Fitting a minibinder to a Chryseobacterium DUF4377 protein

A tyrosine on a glycine-flanked stretch of loop is our landmark on this target, a DUF4377 domain-containing protein from Chryseobacterium. Alongside it lie two cysteines, a short helix and another loop bearing a phenylalanine. Our binder has 90 residues. Every structure and every statement about binding here comes from computation, not experiment.

The target sequence, possibly a single domain: MKIVNKLVFLFTIINSLAFAQNKKIQGNEYEMTGKIINNVSLPPGCGYIAFGIIIEFEIIDTNFKNYTNNQIPIIITCPETYGKDFLKKNKTYKLIFSDKQQNDFGWTISNLGILEKYALKKQFWLITIKST

The starting binder: MKKRNFVLHARDPETGRSYPIIALAEGDRVRLFLNPDRRPPPQRVIDRAVADLRAQGLTVTVNPRPFDPDEAPGGERKILPVSELRAALA

The predicted pose of the binder on its target:
Amino acid sequence: MKIVNKLVFLFTIINSLAFAQNKKIQGNEYEMTGKIINNVSLPPGCGYIAFGIIIEFEIIDTNFKNYTNNQIPIIITCPETYGKDFLKKNKTYKLIFSDKQQNDFGWTISNLGILEKYALKKQFWLITIKST
Amino acid sequence: MKKRNFVLHARDPETGRSYPIIALAEGDRVRLFLNPDRRPPPQRVIDRAVADLRAQGLTVTVNPRPFDPDEAPGGERKILPVSELRAALA
């Protein structure tokens, strides 16, 4: 089946200006190769509440030039959907992340207190992740 | 057939709140997962999502249990509006 092009979705969005205005503010996107350094504990599953967790990465390589720490906390949303054994301490990943929230769910982050040790003015949100 | 999973963005038109609905797709078949250990989205949100997916030509089953991470296909997951699922499967 052919992918329906953007014209159908644009026509719908034009008729619903609130949807166009509800698109999230575009943030900067960054790439990283990094190793998970904290223990991963899945939060309750997403449903009425949109759950996420912070995973801390040791940076191996990145294009985020203005970041000076060798560790970075990344918010990962609905982490159960990646699979039980995908996110493991000491495993290396390639990921894309943003400095802006990607969706307007009102995320609940179960281990948000981890951020206190980083003195960051922004939160970083996972977009894609692959194991290496 | 390869399983693909998604977090669907489902908006409640009465309140403006958005809810995540976990979806596991296999071909044209889509299983939606409710979380009975946590409150599910309002029934009107679920009903609208099901109707939209069926209008897209998908076969939809609603499962009243939480998503089991052991069913995840591993490694990839997208978040997208309910209205875009068919196009994402192509």
């Amino acid at each position: 089946m052919k992918i329906v092009n953007k014209l159908v979705f644009l026509f719908t969005i034009i008729n619903s200006l609130a949807f166009a205005q509800n698109k999230k503010i575009q943030g900067n996107e960054y790439e990283m190769t990094g190793k998970i350094i904290n223990n991963v504990s899945l939060p309750p599953g997403c449903g009425y509440i949109a759950f996420g967790i912070i995973i801390e990465f040791e940076i191996i390589d990145t294009n985020f030039k203005n970041y000076t720490n060798n560790q970075i906390p990344i918010i990962i949303t609905c982490p159960e959907t990646y699979g039980k054994d995908f996110l493991k301490k000491n495993k290396t990943y390639k990921l894309i992340f943003s400095d802006k929230q990607q969706n307007d769910f009102g995320w609940t982050i179960s281990n948000l207190g981890i951020l206190e040790k980083y003195a960051l003015k922004k939160q970083f949100w996972l977009i894609t992740i692959k194991s290496t | 057939m390869k399983k693909r999973n998604f977090v669907l963005h489902a908006r409640d038109p009465e309140t403006g709140r958005s809810y995540p609905i976990i979806a596991l797709a296999e071909g044209d078949r889509v299983r939606l997962f409710l979380n009975p250990d946590r409150r599910p989205p309002p029934q009107r949100v679920i009903d609208r999502a099901v109707a939209d997916l069926r209008a897209q030509g998908l076969t939809v089953t609603v499962n009243p249990r939480p998503f089991d991470p052991d069913e995840a296909p591993g490694g990839e997951r997208k978040i997208l509006p309910v209205s875009e699922l068919r196009a994402a499967l192509a």

Each trial mutates the baseline, meaning the best design so far. Mutations always belong to the binder.

Trial 1. Computationally, the binder carrying V7A/E76L binds far less favorably than the baseline. V7, on the first strand, rests against the target's C78, while loop residue E76 only grazes the target's K130. The variant cannot be placed reliably, so its contacts are unknown. Alanine may leave a hydrophobic gap, but either mutation could be responsible.

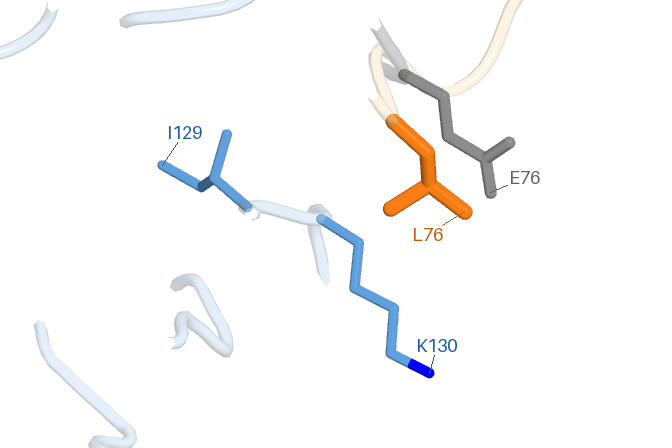
E76L near the target's I129 and K130, with the old side chain gray, the new one orange and target residues blue. Each close-up shows one of several predicted models, with close polar atoms joined by dashes; some don't hold up in repeat predictions, and the text doesn't count them.

Trial 2. Predicted binding after H9Q/P73D is improved. On the first strand, glutamine keeps histidine's contact with the target's F105 but gives up its hydrogen bond to D104. Loop position 73 makes no lasting contact as either residue. The contacts don't explain the gain, but both mutations enter the baseline.

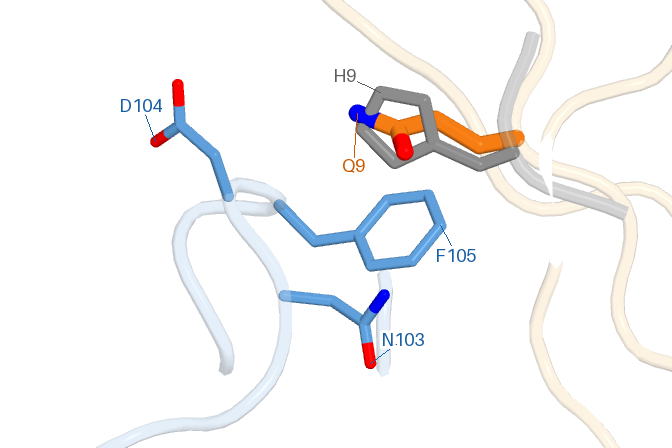
H9Q beside the target's N103, D104 and F105.

Trial 3. The computed verdict on L34F/N63K is improved binding. On the third strand, phenylalanine just reaches the target's C46 and G47, which leucine did not; position 63, on the fourth, stays out of contact. The binder's N35 gains a backbone hydrogen bond with C46 and its P41 meets the target's Y48, our landmark, although R39 loses a backbone bond there. The larger ring may help seat this loop. We keep both mutations.

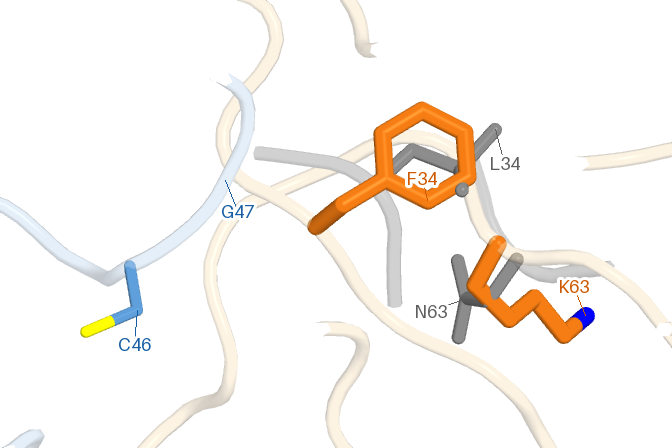
L34F/N63K with the target's C46 and G47, the old binder laid onto the new pose.

Trial 4. Bearing Y19Q/F34I, the binder is predicted to bind much less strongly. On the second strand, glutamine still touches the target's Y48, but isoleucine at 34 no longer reaches the target, and the binder's R17 lets go of Y48. Two aromatic rings disappear together, and either may have supported this patch.

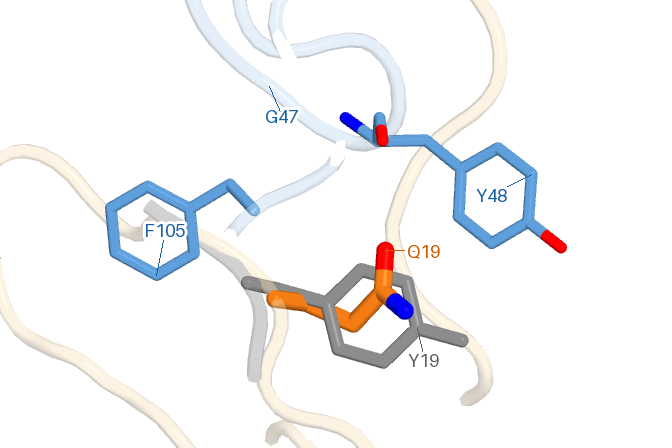
Y19Q with the target's G47, Y48 and F105.

Trial 5. The D70S/A72G variant is predicted to bind better. In this binder loop, serine gives up aspartate's salt bridge to the target's K84, while glycine, like alanine, skims T81, Y82 and G83. The binder's G74 gains a backbone hydrogen bond with Y82. Perhaps glycine's flexibility lets the loop settle against the helix. Both mutations are carried forward.

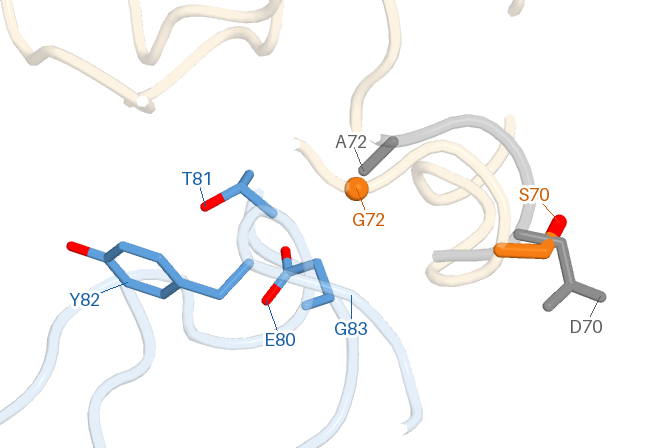
D70S/A72G by the target's E80, T81, Y82 and G83, the old binder laid onto the new pose.

Trial 6. Computationally, Y19H/P20V compares very unfavorably with the baseline. Histidine stays against the target's Y48. Next along the strand, valine keeps proline's contacts with the target's C46, A50 and F105 and adds a backbone hydrogen bond with G47. Yet the binder's R17 loses Y48, which may cost more than the new bond returns.

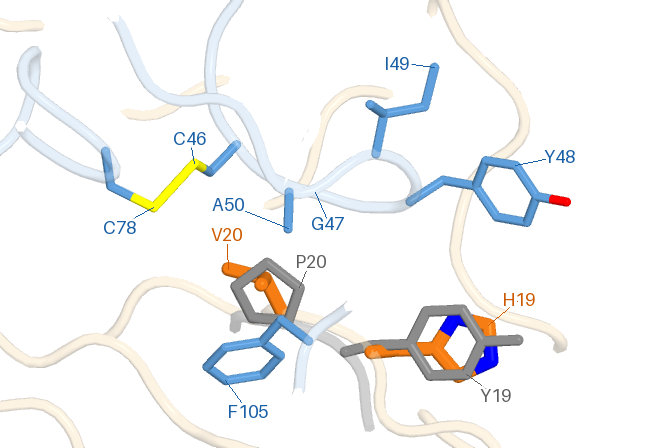
Y19H/P20V with the target's C46 through A50, C78 and F105.

Trial 7. Predicted binding after P20N/P41N is sharply reduced. N20 hydrogen-bonds to the target's backbone at G47, Y48 and I49, but loses proline's contact with C46. In the binder's loop, P41 lay against the target's G47 and Y48; asparagine merely brushes Y48. R17 again disengages. Extra polar bonds seem a poor exchange for two rigid, nonpolar rings.

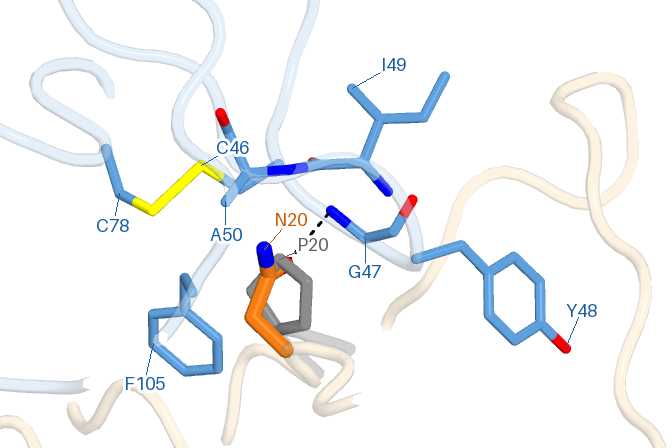
P20N with the target's C46 through A50, C78 and F105.

Trial 8. The computed verdict on R39M/I79M is greatly reduced binding. At loop position 39, methionine lies against the target's Y48 but cannot supply arginine's hydrogen bond. On the fifth strand, M79 keeps the target's N103 but trades F105 for W107. Either loss could matter.

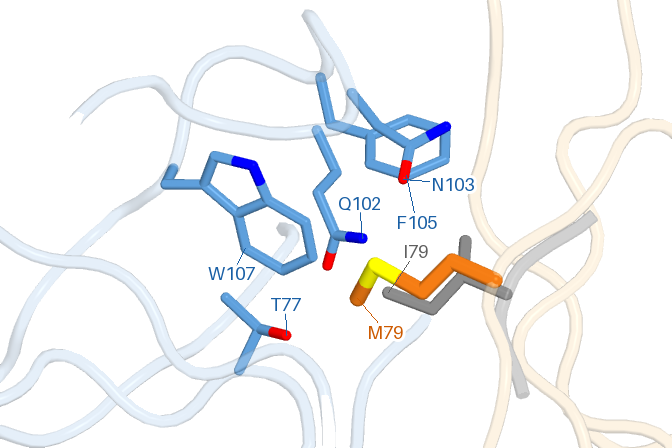
I79M with the target's T77, Q102, N103, F105 and W107.

Trial 9. Bearing G72V/G75D, the binder is expected to bind far less strongly. Valine loses glycine's light touch on the target's T81, Y82 and G83, though D75 now presses against F86. The binder's N5 and N35 lose hydrogen bonds to the backbone of the target's T81 and G45, respectively. This loop may need glycine's freedom to bend.

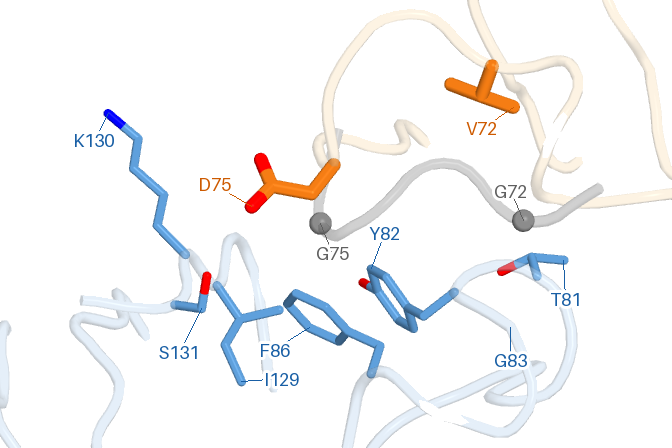
G72V/G75D with the target's T81, Y82, G83, F86 and I129 through S131.

Trial 10. The P42K/P69L variant is predicted to bind much worse. Both prolines sit in binder loops. P42 rested on the target's Y48, and lysine makes no lasting contact. Leucine keeps P69's contacts with the target's L42, E80 and K84, but not its backbone bond with K84. R17 also leaves Y48. The prolines plausibly hold these loops in shape.

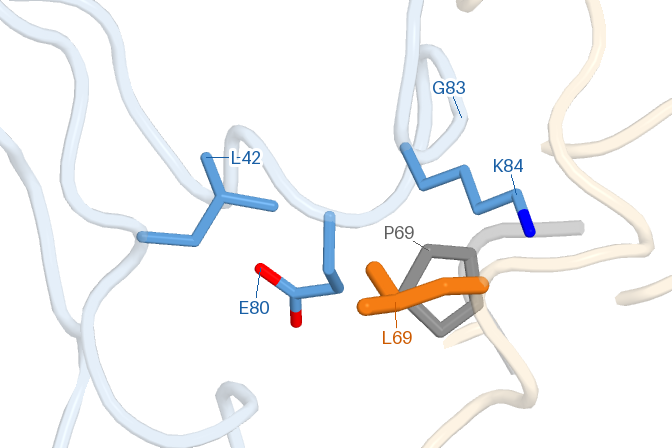
P69L with the target's L42, E80, G83 and K84.

Trial 11. Computationally, P20H/F67N fares far worse than the baseline. P20 nestles among the target's C46, A50 and F105, and loop residue F67 covers its E80 and T81. No trustworthy arrangement emerges for the variant. Histidine may crowd the first spot, or asparagine may leave the second uncovered.

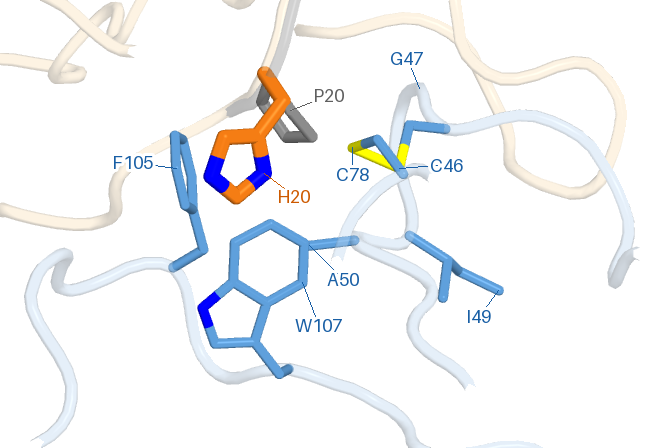
P20H with the target's C46, G47, I49, A50, C78, F105 and W107, the variant laid onto the earlier design's pose.

Trial 12. Predicted binding after P20V/P41A is reduced. This time valine forms a backbone bond with the target's Y48 and loses C46, while alanine keeps Y48 but loses G47. R17 detaches, as it has with every replacement of P20 that could be placed. Proline may set the strand's shape, though it is never changed alone.

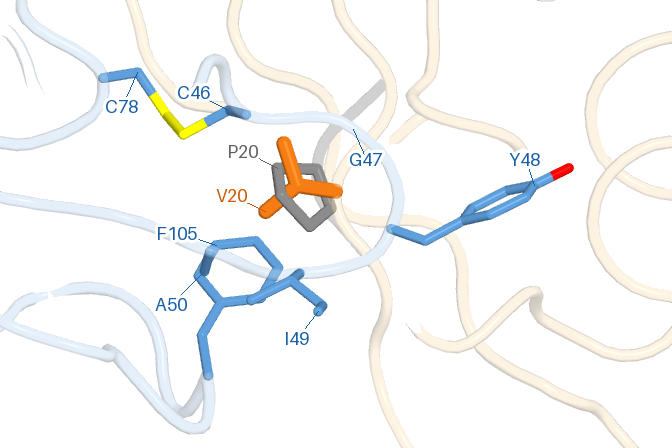
P20V with the target's C46 through A50, C78 and F105.

Trial 13. The computed verdict on Q9E/G72A is reduced binding. Glutamate keeps the target's F105 and adds a hydrogen bond to N103, but brings negative charge near D104. With alanine restored at 72, the backbone bond to the target's Y82 moves from the binder's G74 to G75. Charge repulsion or a stiffer loop could explain the decline.

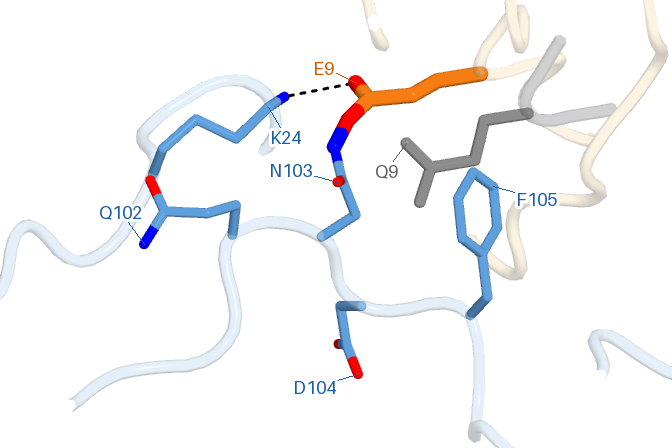
Q9E with the target's K24 and Q102 through F105.

Trial 14. Bearing N5D/R77M, the binder is predicted to bind much less strongly. N5, on the first strand, hydrogen-bonds to the backbone of the target's T81. The binder's loop residue R77 bonds to the target's T77, C78, T81 and Y82. The variant's position is too uncertain to read. Neither new side chain normally donates hydrogen bonds, a likely reason for the drop.

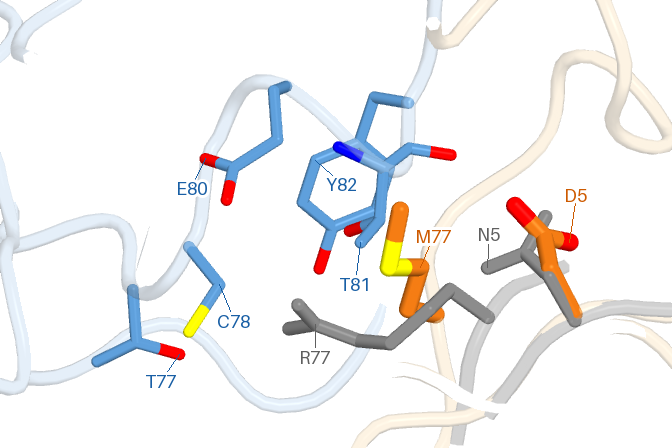
N5D/R77M with the target's T77, C78, E80, T81 and Y82, the variant laid onto the earlier design's pose.

Trial 15. The I22L/R39K variant is predicted to bind worse. On the second strand, leucine adds the target's C46 and C78 to isoleucine's contacts with E80 and T81. Lysine stays on the target's Y48, with a backbone bond replacing arginine's hydrogen bond. Meanwhile the binder's N35 loses its bonds to G45 and C46, perhaps outweighing the extra packing.

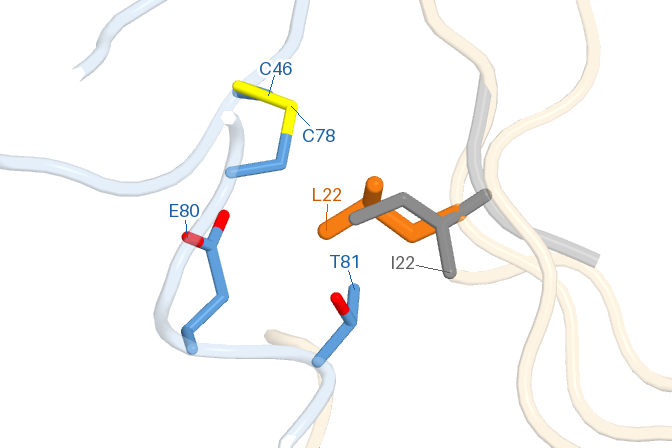
I22L with the target's C46, C78, E80 and T81.

Trial 16. Computationally, R17M/G72K binds far less favorably than the baseline. R17, on the second strand, lies along the target's Y48 and bonds to its backbone; methionine does neither. K72 gains hydrogen bonds to the target's backbone at Y82 and K84, apparently too little compensation. Every variant replacing G72 has fared worse, even this one with added bonds.

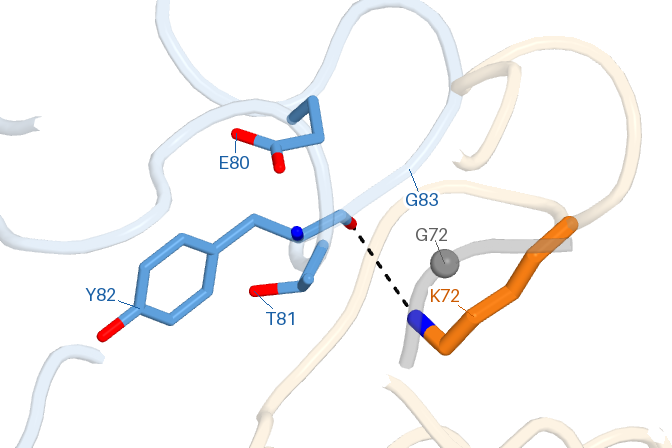
G72K with the target's E80, T81, Y82 and G83.

Trial 17. Predicted binding after F34H/I79P is greatly reduced. Histidine loses phenylalanine's slight contact with the target's C46 and G47, and the binder's N35 loses its backbone bond with C46. Proline retains isoleucine's contacts with the target's N103 and F105, but lacks a backbone NH and may distort the fifth strand.

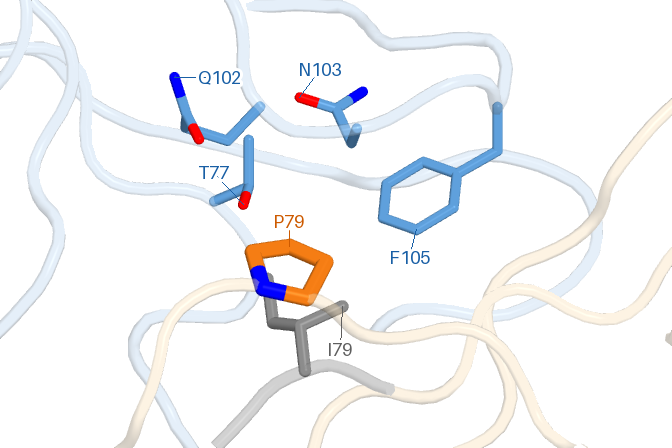
I79P with the target's T77, Q102, N103 and F105.

Trial 18. The computed verdict on R39I/I79W is much weaker binding. Isoleucine touches the target's Y48 without arginine's hydrogen bond. Tryptophan spreads beyond N103 and F105 to the target's T77, C78 and W107, hydrogen-bonding to T77. But the binder's R77 loses its own bonds to T77 and C78, suggesting that the bulky ring displaces it.

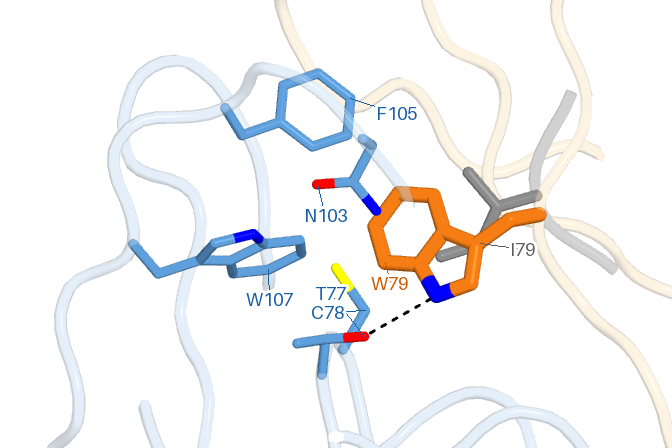
I79W with the target's T77, C78, N103, F105 and W107.

Trial 19. Bearing R17H/F67P, the binder is expected to bind far less strongly. The shorter histidine leaves the target's Y48 and only grazes F105. Proline loses phenylalanine's contact with the target's E80 and T81. Both ends of the site lose cover, and either loss could dominate.

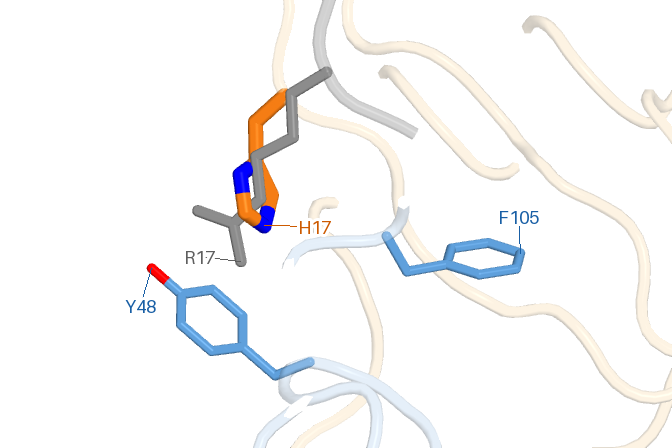
R17H with the target's Y48 and F105.

The best design overall is the baseline from trial 5, carrying H9Q/L34F/N63K/D70S/A72G/P73D. It is predicted to bind far better than the start, with a confidently modelled interface.

Its sequence: MKKRNFVLQARDPETGRSYPIIALAEGDRVRLFFNPDRRPPPQRVIDRAVADLRAQGLTVTVKPRPFDPSEGDGGERKILPVSELRAALA

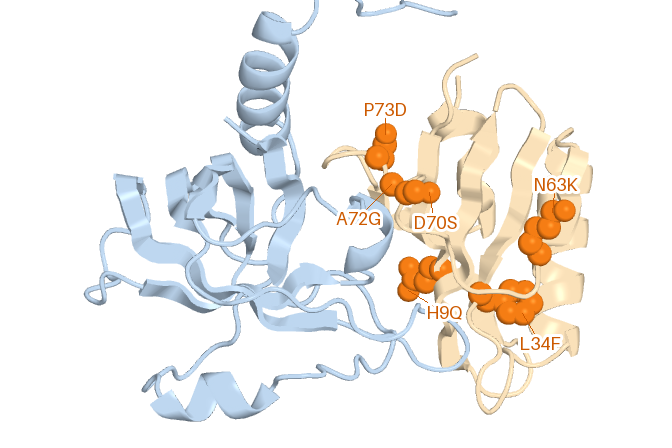
The whole final complex, with the target pale blue, the binder pale orange and side chains that differ from the start as orange spheres.

So what does this target want? Because mutations came in pairs, individual preferences remain inferences. The predictions favor surrounding the target's Y48 with the binder's R17, Y19, R39, P41 and P42: arginines that both pack and hydrogen-bond, an aromatic ring, and rigid prolines. Nearby, they favor compact P20 among the target's C46, A50 and F105, phenylalanine at binder position 34, and N35 bonding to the backbone of the target's G45 and C46.

Around the target's helix, they favor hydrogen-bond donors at the binder's N5 and R77, nonpolar cover from V7, I22, F67 and P69, and glycines at 72 and 75 in the loop running alongside. Beside the target's F105, they favor neutral glutamine at binder position 9 and a medium-sized, branched isoleucine at 79.

They argue against replacing these prolines and glycines, removing the arginines' donor groups, or adding bulk beside the binder's R77. Above all, they discourage gaining a new contact at the expense of the existing hold on the target's Y48 loop or its helix.